A lone tryptophan is the only aromatic residue at this site on the target, a nitroreductase domain-containing protein from unclassified Acidobacteriota. Alongside it, a helical surface and a loop mix hydrophobic and charged side chains.

Target sequence: MKTAELTREDWLAQLEAGTCVTHFEPRPLAPETLEHILAAGCQTALPWNLQPWQFVLVTEAGAREKLLQHCVDPGPAATAPALVIALGDPGAWKQAPARLSEMVIASSLEPGSEARHLSRIRQQWGTGDTARVFAIAQTHAALQQMRLVALALGVASCWIGEFDTAGIADDFHIPSSVLVVTVLGLGYCAGRAVLPRPSLARAVFAEAYGLPWRRPDDDKEN

Starting minibinder, 63 residues: SIERVRLEAAGFIAAAETTEERAQKLKKRYQEFGVDIPDDDSLKEILQKMFEYVVKLWEELEN

Folding the sequences together gives this model.
């Protein structure tokens, strides 16, 4: 059964409205809907195509309860029919030869440029704590792409902010080599609230830090 | 190690989707770089030798 997908206008309006889900309907998500959402996140395009993310889909009621026991305040996610454990692999850069070869085959990387890119990957990912930082950041990018596509399919989502990473890793058999980044709840929205937003000027500057963003007409005061 | 890389190459090649025409273009380009790819290599052999070359570049950067 295909559910009501959002129009482009409705999708944009919901993104611009700055709302959050407050609770979900108990109705399960169809397997093909979940596949579409998860696949969309996995299609996120980032430098060198390293794809440091992995996801554990949790839909069974007992498994969802087990996961939620490790969340300090799951909020709306406690009512979500599907939960996604998002993982970041700081070791993903070690597969750079495979990722670059895939790009050459797909014509998204020029043959013969591999040595340059391999050197840059080692420099950027292989020093200090950068592999951890990049794996976490890129996994969040994939999750946000999931949320955007989910919304287009009429599926709401929410984020769990606090959780016991060790407890999740133990209960879901997550290797110590990957990071538990966060948990995403997915479902049909049963309630929505507006998130307050300060003016754009607090977050957006023009041409240099601290310079106000203003549309040309804002200066005319009329 | 080389053996672990070869196992990854087999997985990579089994999953790769490409055309004979694309593989022949890649063969020509990598031959120009000095990679030993015989003219009559199959699609899979071309991809394997391409991948092994890229792994060699990667391993040379380790030291």
């Amino acid at each position: 059964m295909k559910t009501a997908e959002l129009t482009r206008e409705d999708w944009l309006a919901q993104l611009e409205a700055g709302t959050c889900v407050t609770h979900f309907e108990p109705r399960p998500l169809a397997p093909e809907t979940l596949e579409h959402i998860l696949a969309a996140g996995c299609q996120t395009a980032l430098p060198w195509n390293l794809q440091p993310w992995q996801f554990v889909l949790v839909t069974e009621a007992g498994a969802r309860e087990k996961l939620l026991q490790h969340c300090v305040d799951p909020g709306p996610a406690a009512t979500a029919p599907a939960l996604v454990i998002a993982l970041g692999d700081p070791g993903a850069w070690k597969q750079a030869p495979a990722r670059l070869s895939e790009m050459v085959i797909a014509s998204s990387l020029e043959p013969g440029s591999e040595a340059r890119h391999l050197s840059r990957i080692r420099q950027q990912w292989g020093t200090g704590d950068t592999a951890r930082v990049f794996a976490i950041a890129q996994t969040h990018a994939a999750l946000q792409q999931m949320r955007l596509v989910a919304l287009a399919l009429g599926v709401a989502s929410c984020w769990i902010g606090e959780f016991d990473t060790a407890g999740i890793a133990d209960d879901f058999h997550i290797p110590s080599s990957v990071l538990v980044v966060t948990v995403l709840g997915l479902g049909y929205c049963a309630g929505r609230a507006v998130l307050p937003r300060p003016s754009l000027a607090r977050a957006v500057f023009a041409e240099a830090y601290g310079l106000p963003w203003r549309r040309p007409d804002d200066d005319k005061e009329n | 190690s080389i053996e672990r890389v070869r196992l990854e190459a087999a997985g990579f090649i089994a999953a790769a989707e490409t055309t004979e025409e694309r593989a022949q273009k890649l063969k020509k380009r990598y031959q120009e770089f000095g990679v030993d790819i015989p003219d009559d290599d199959s699609l899979k052999e071309i991809l394997q030798k391409m991948f092994e070359y890229v792994v060699k570049l990667w391993e040379e950067l380790e030291n």

All structures and binding effects described here were computed, and none was measured. Each trial placed two mutations in the template, the best binder so far, and was compared with it.

## Trial 1: V5I and M50I

The predicted verdict on V5I with M50I was beneficial. In the first strand, V5 had no steady contact, whereas the larger I5 reached the target's Q95, P97 and A98. In the second helix, I50 only grazed the target's S101, where methionine had lain against both S101 and I105. The binder's E8 also gained a salt bridge to the target's R99. The new strand contacts may have outweighed the loss, and both mutations entered the template.

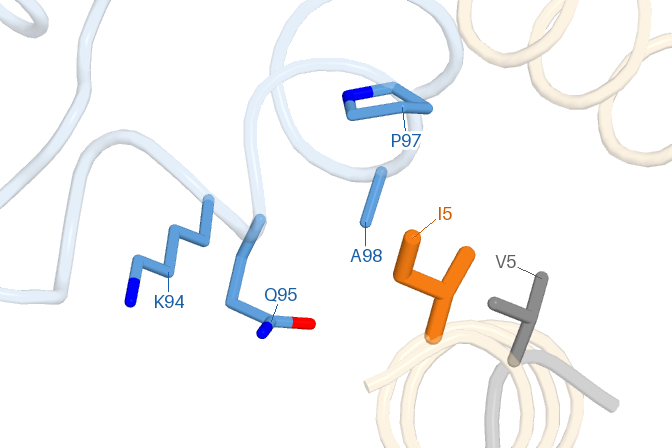
V5I beside the target's K94, Q95, P97 and A98, with the old side chain gray, the new one orange and target residues blue. In every panel, a dashed line is a polar contact in that particular model; a bond that most other predictions lack is treated as absent in the text.

## Trial 2: E8R and F12K

With E8R and F12K, computed affinity decreased sharply. In the first strand, E8 had paired with the target's R99; in the second, F12 had rested on the target's E102 and I105. Neither replacement held a steady contact. Adding positive charges near a target arginine probably hurt.

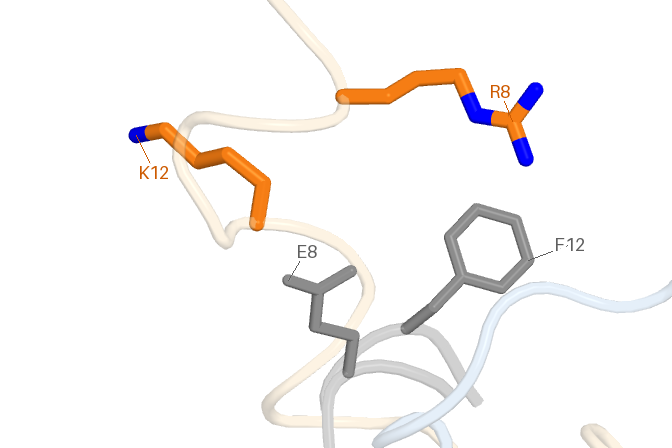
E8R and F12K, with no target residue close enough to be drawn.

## Trial 3: T18V and L61D

Once T18V and L61D were in the sequence, predicted affinity was higher. In the second helix, D61 gave up leucine's contact with the target's L118, kept S119 and formed a salt bridge with R122. In the second strand, V18 touched the target's I105 less than threonine had. The charge pair was the likelier source of the gain, though it was not isolated. Both mutations were carried forward.

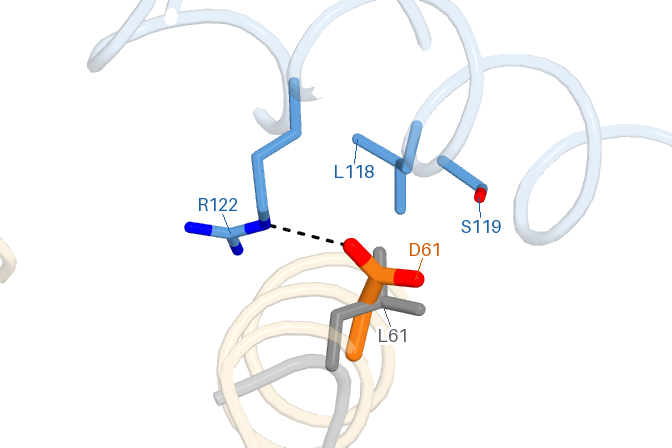
L61D with the target's L118, S119 and R122.

## Trial 4: V18F and E62W

The V18F and E62W variant was expected to bind much more weakly than the template. F18 leaned on the target's I105 more fully than valine had, and W62, near the end of the second helix, touched the target's R122 as glutamate had. These contacts did not explain the drop, although removing an acid beside an arginine may have contributed.

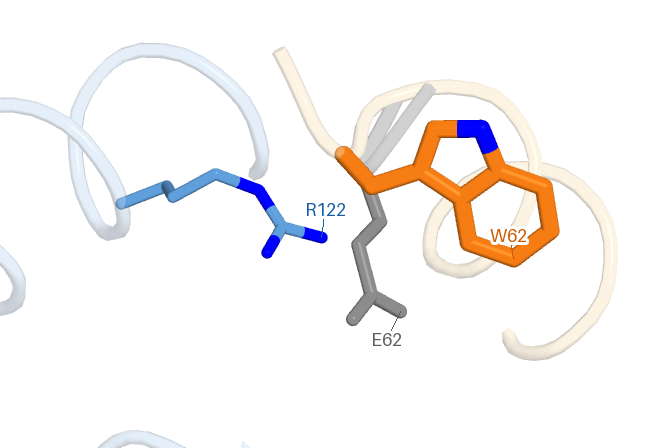
E62W with the target's R122.

## Trial 5: R29L and E62L

Introduced together, R29L and E62L were a setback for predicted binding. In the first helix, R29 had only brushed the target's E110 and P111, while L29 settled against P111. L62 kept the contact with the target's R122. Both mutations removed a charge near an opposite one, which may have cost more than the packing returned.

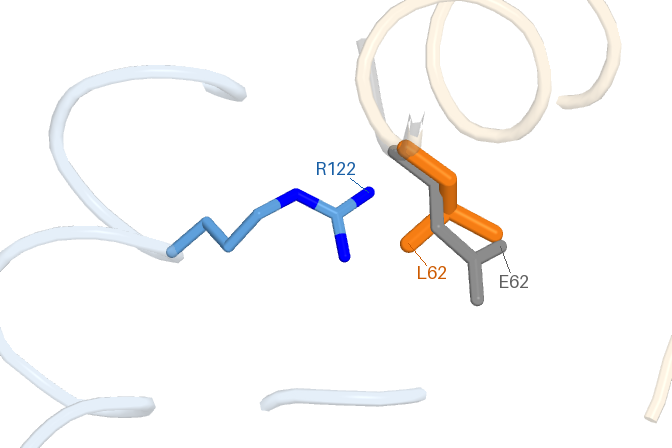
E62L with the target's R122.

## Trial 6: F33M and I50F

The computed verdict on F33M with I50F was strongly detrimental. In the first helix, M33 retained the target's G112 but lost the phenylalanine's contact with P111. F50 extended to the target's S101, V104 and I105, while the binder's Y30 lost V104. The added ring may have crowded its neighbor, so touching more residues need not mean a better fit.

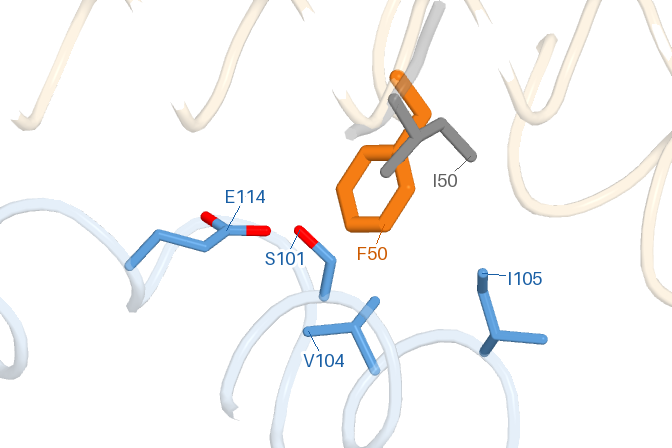
I50F with the target's S101, V104, I105 and E114.

## Trial 7: F51Y and D61S

With F51Y and D61S, modelled affinity decreased. In the second helix, Y51 kept the target's A98, S101 and I105 but lost E102. S61 replaced aspartate's salt bridge to the target's R122 with a hydrogen bond and left S119. A neutral hydroxyl was plausibly a poorer partner for arginine.

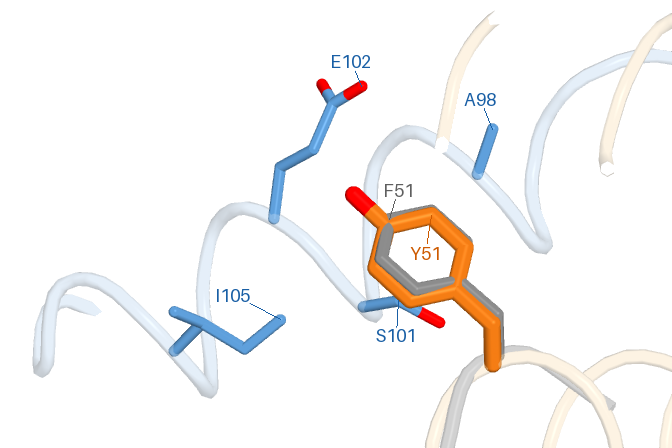
F51Y with the target's A98, S101, E102 and I105.

## Trial 8: L47F and D61S

With L47F and D61S in place, predicted affinity was lower. In the second helix, F47 lay on the target's I105 just as leucine had, and S61 again offered the target's R122 only a hydrogen bond. Two setbacks sharing D61S pointed toward the missing salt bridge without proving it responsible.

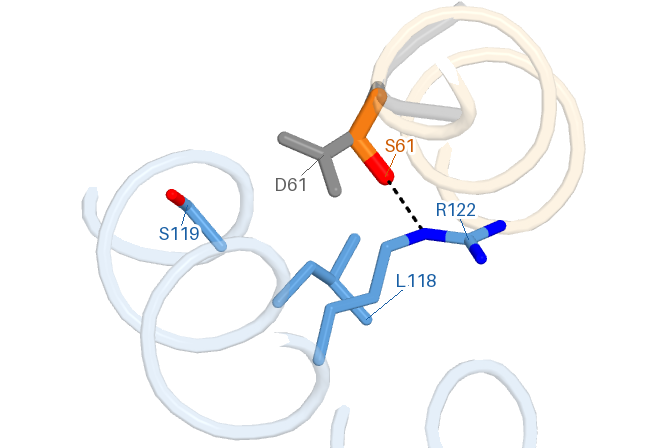
D61S with the target's L118, S119 and R122.

## Trial 9: L47P and D61Q

The L47P and D61Q variant was expected to bind far more weakly than the template. It could not be placed reliably on the target, so its contacts were unknown. Proline lacks the backbone hydrogen a helix needs and may have distorted the segment facing the target's I105, while glutamine removed the charge that had paired with R122.

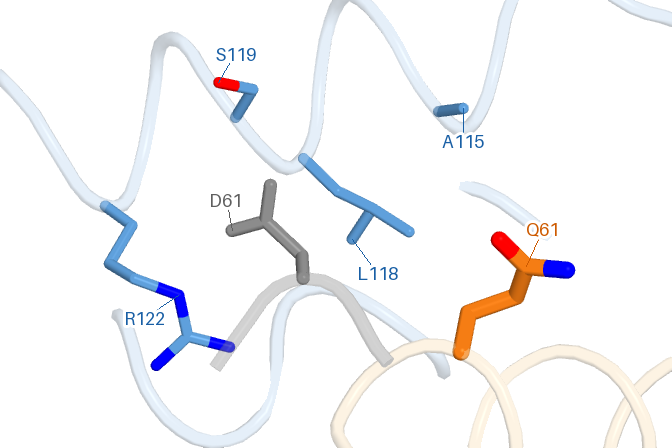
D61Q, laid onto the template's pose, with the target's A115, L118, S119 and R122.

## Trial 10: R22K and I50M

Together, R22K and I50M set predicted binding back. In the first helix, K22 kept arginine's hydrogen bond to the target's S107 but switched its backbone partner from V104 to I105. Restored M50 regained its packing on the target's S101 and I105, yet the binder's L26, Y30 and F51 each lost a contact with that same helix. The changes may have unsettled the surrounding fit.

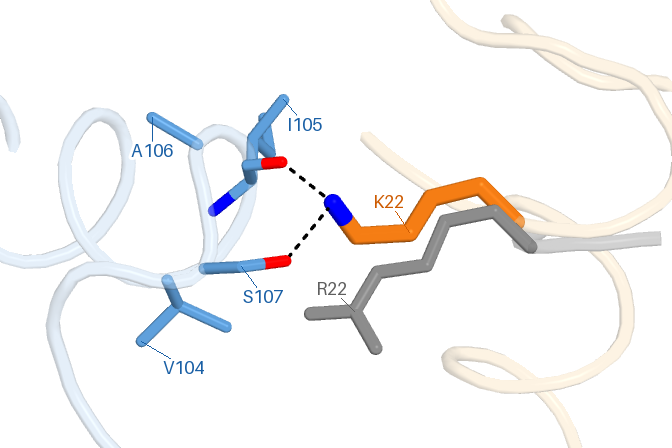
R22K with the target's V104, I105, A106 and S107.

## Trial 11: W58S and D61Y

For W58S with D61Y, the predicted verdict was severely detrimental, and no trustworthy arrangement of the complex emerged. From the second helix, W58 had spanned the target's W93, A96, P97, L118 and R122, a surface serine is too small to cover. Tyrosine also removed the acid facing the target's R122, so either mutation could have contributed.

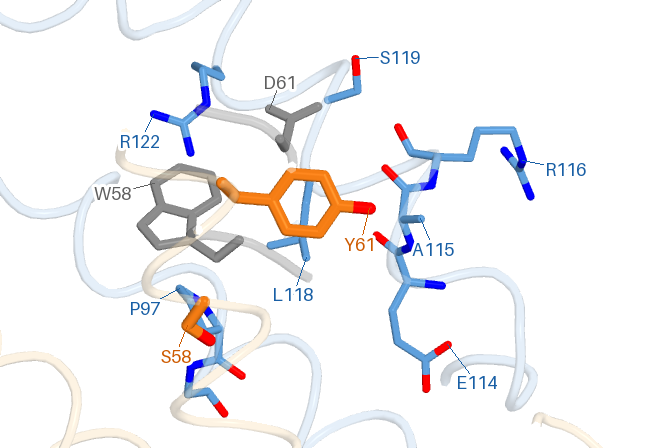
W58S and D61Y, laid onto the template's pose, with target residues including P97, L118, S119 and R122.

## Trial 12: F12D and A16V

With F12D and A16V, computed affinity increased. The second strand's contacts shifted: V16, whose alanine had lacked a steady partner, took over F12's place on the target's E102 and I105, while D12 met Q95. The binder's I13 gained a backbone hydrogen bond to the target's R99, and its A14 settled on A98 and E102. This closer strand fit apparently outweighed lost contacts, including the salt bridge from the binder's E8. Both mutations joined the template.

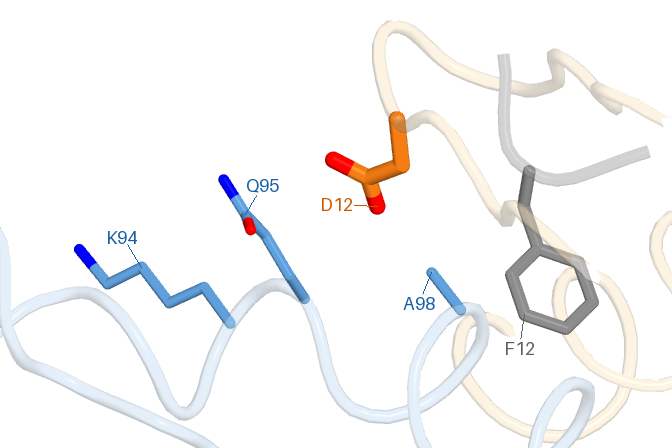
F12D with the target's K94, Q95 and A98.

## Trial 13: A14R and L26K

Once A14R and L26K were introduced, predicted affinity was much lower. R14 left alanine's contact with the target's A98 and brought a positive charge close to R99, and the binder's I13 and A15 lost their backbone hydrogen bonds. In the first helix, K26 kept leucine's contact with the target's I105 and added V104 and a hydrogen bond to S107. Repulsion and bulk at position 14 probably disturbed the strand.

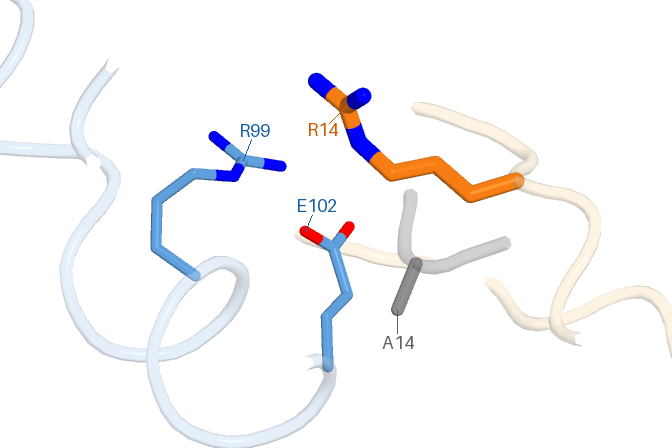
A14R with the target's R99 and E102.

## Trial 14: Y30R and V54G

The Y30R and V54G variant was expected to bind much less tightly than the template. In the first helix, Y30 had touched the target's V104, P111 and E114 and hydrogen-bonded to E114; arginine held no steady contact despite the nearby acid. In the second helix, V54 had lain against the target's P97 and E114, while glycine only skimmed P97 and L118. The pair likely hollowed out the interface.

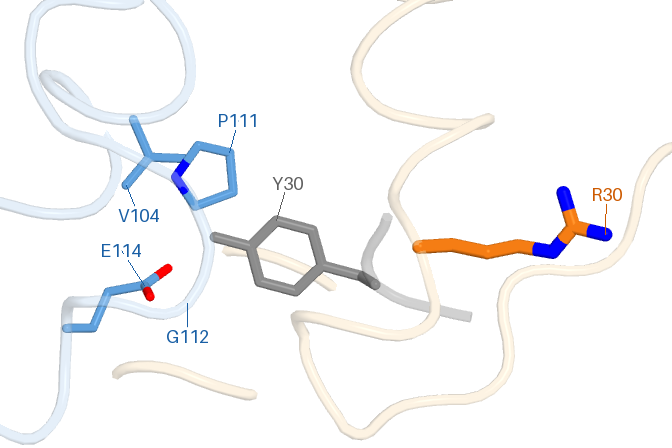
Y30R with the target's V104, P111, G112 and E114.

## Trial 15: L57F and D61N

L57F with D61N was a major setback for modelled binding. In the second helix, F57 added the target's L118 to leucine's contact with A115. N61, shaped like aspartate but uncharged, lost the target's S119 and scarcely reached R122. This again suggested that the charge mattered, though the larger ring may also have fitted poorly.

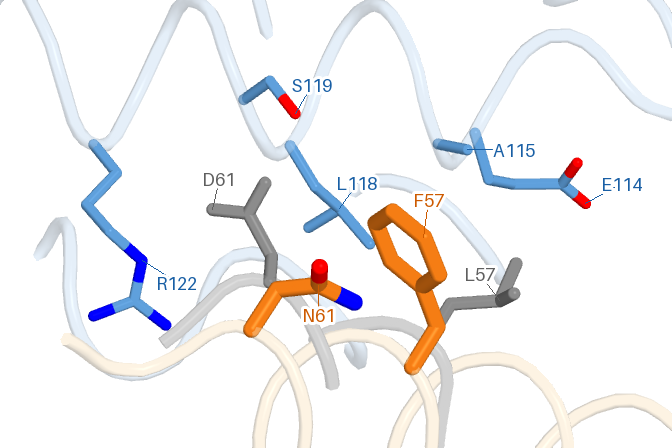
L57F and D61N with the target's E114, A115, L118, S119 and R122.

## Trial 16: R29Y and W58D

The computed verdict on R29Y with W58D was heavily detrimental. Y29 gained a hydrogen bond to the backbone of the target's P111 but lost the salt bridge arginine made with E110 in this template. D58 formed a salt bridge with the target's R122 while abandoning tryptophan's contacts with W93, K94 and A96. A new charge pair seemingly could not replace the broad ring.

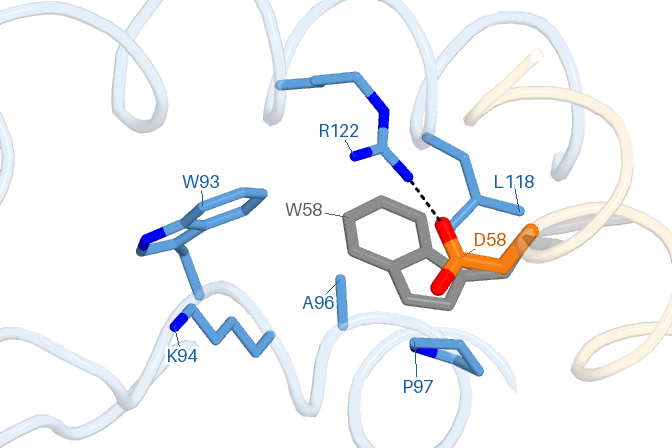
W58D with the target's W93, K94, A96, P97, L118 and R122.

## What this target wants from a binder

The best design came from trial 12 and carried V5I, F12D, A16V, T18V, M50I and L61D. It was predicted to bind far better than the start, with a confidently modelled interface.

Final sequence: SIERIRLEAAGDIAAVEVTEERAQKLKKRYQEFGVDIPDDDSLKEILQKIFEYVVKLWEEDEN

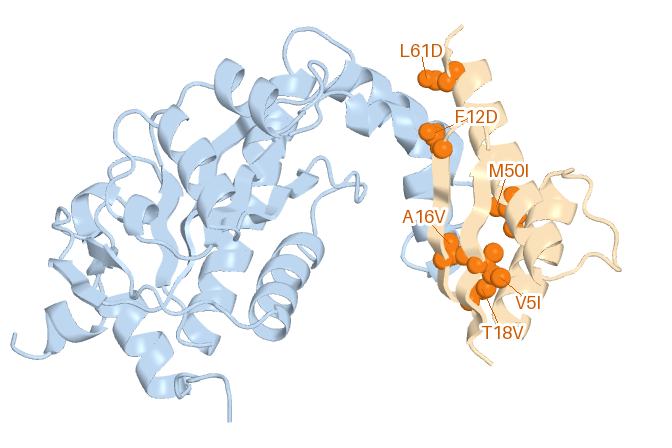
The final complex, with the target pale blue, the binder pale orange and side chains changed from the start as orange spheres.

Because mutations came in pairs, preferences at single positions remained inferences. The predictions favored a large aromatic at binder position 58, spanning the target's W93, P97 and L118, with acids at 61 and 62 beside the target's R122. They favored the binder's Y30 and F33 against the target's P111, arginine at 22 for hydrogen bonds around the target's V104 and S107, and arginine at 29 near its E110.

Along the target helix bearing P97 and I105, the predictions favored moderately sized hydrophobic side chains at binder positions 16, 18, 26, 47 and 54, with phenylalanine at 51. A small residue at 14 appeared to let the strand's backbone bond to the target's R99 and E102. They disfavored positive charge near the target's R99, proline or glycine in the second helix, loss of the acid at 61, and extra aromatic bulk at 18, 50 or 57, even where it added contacts.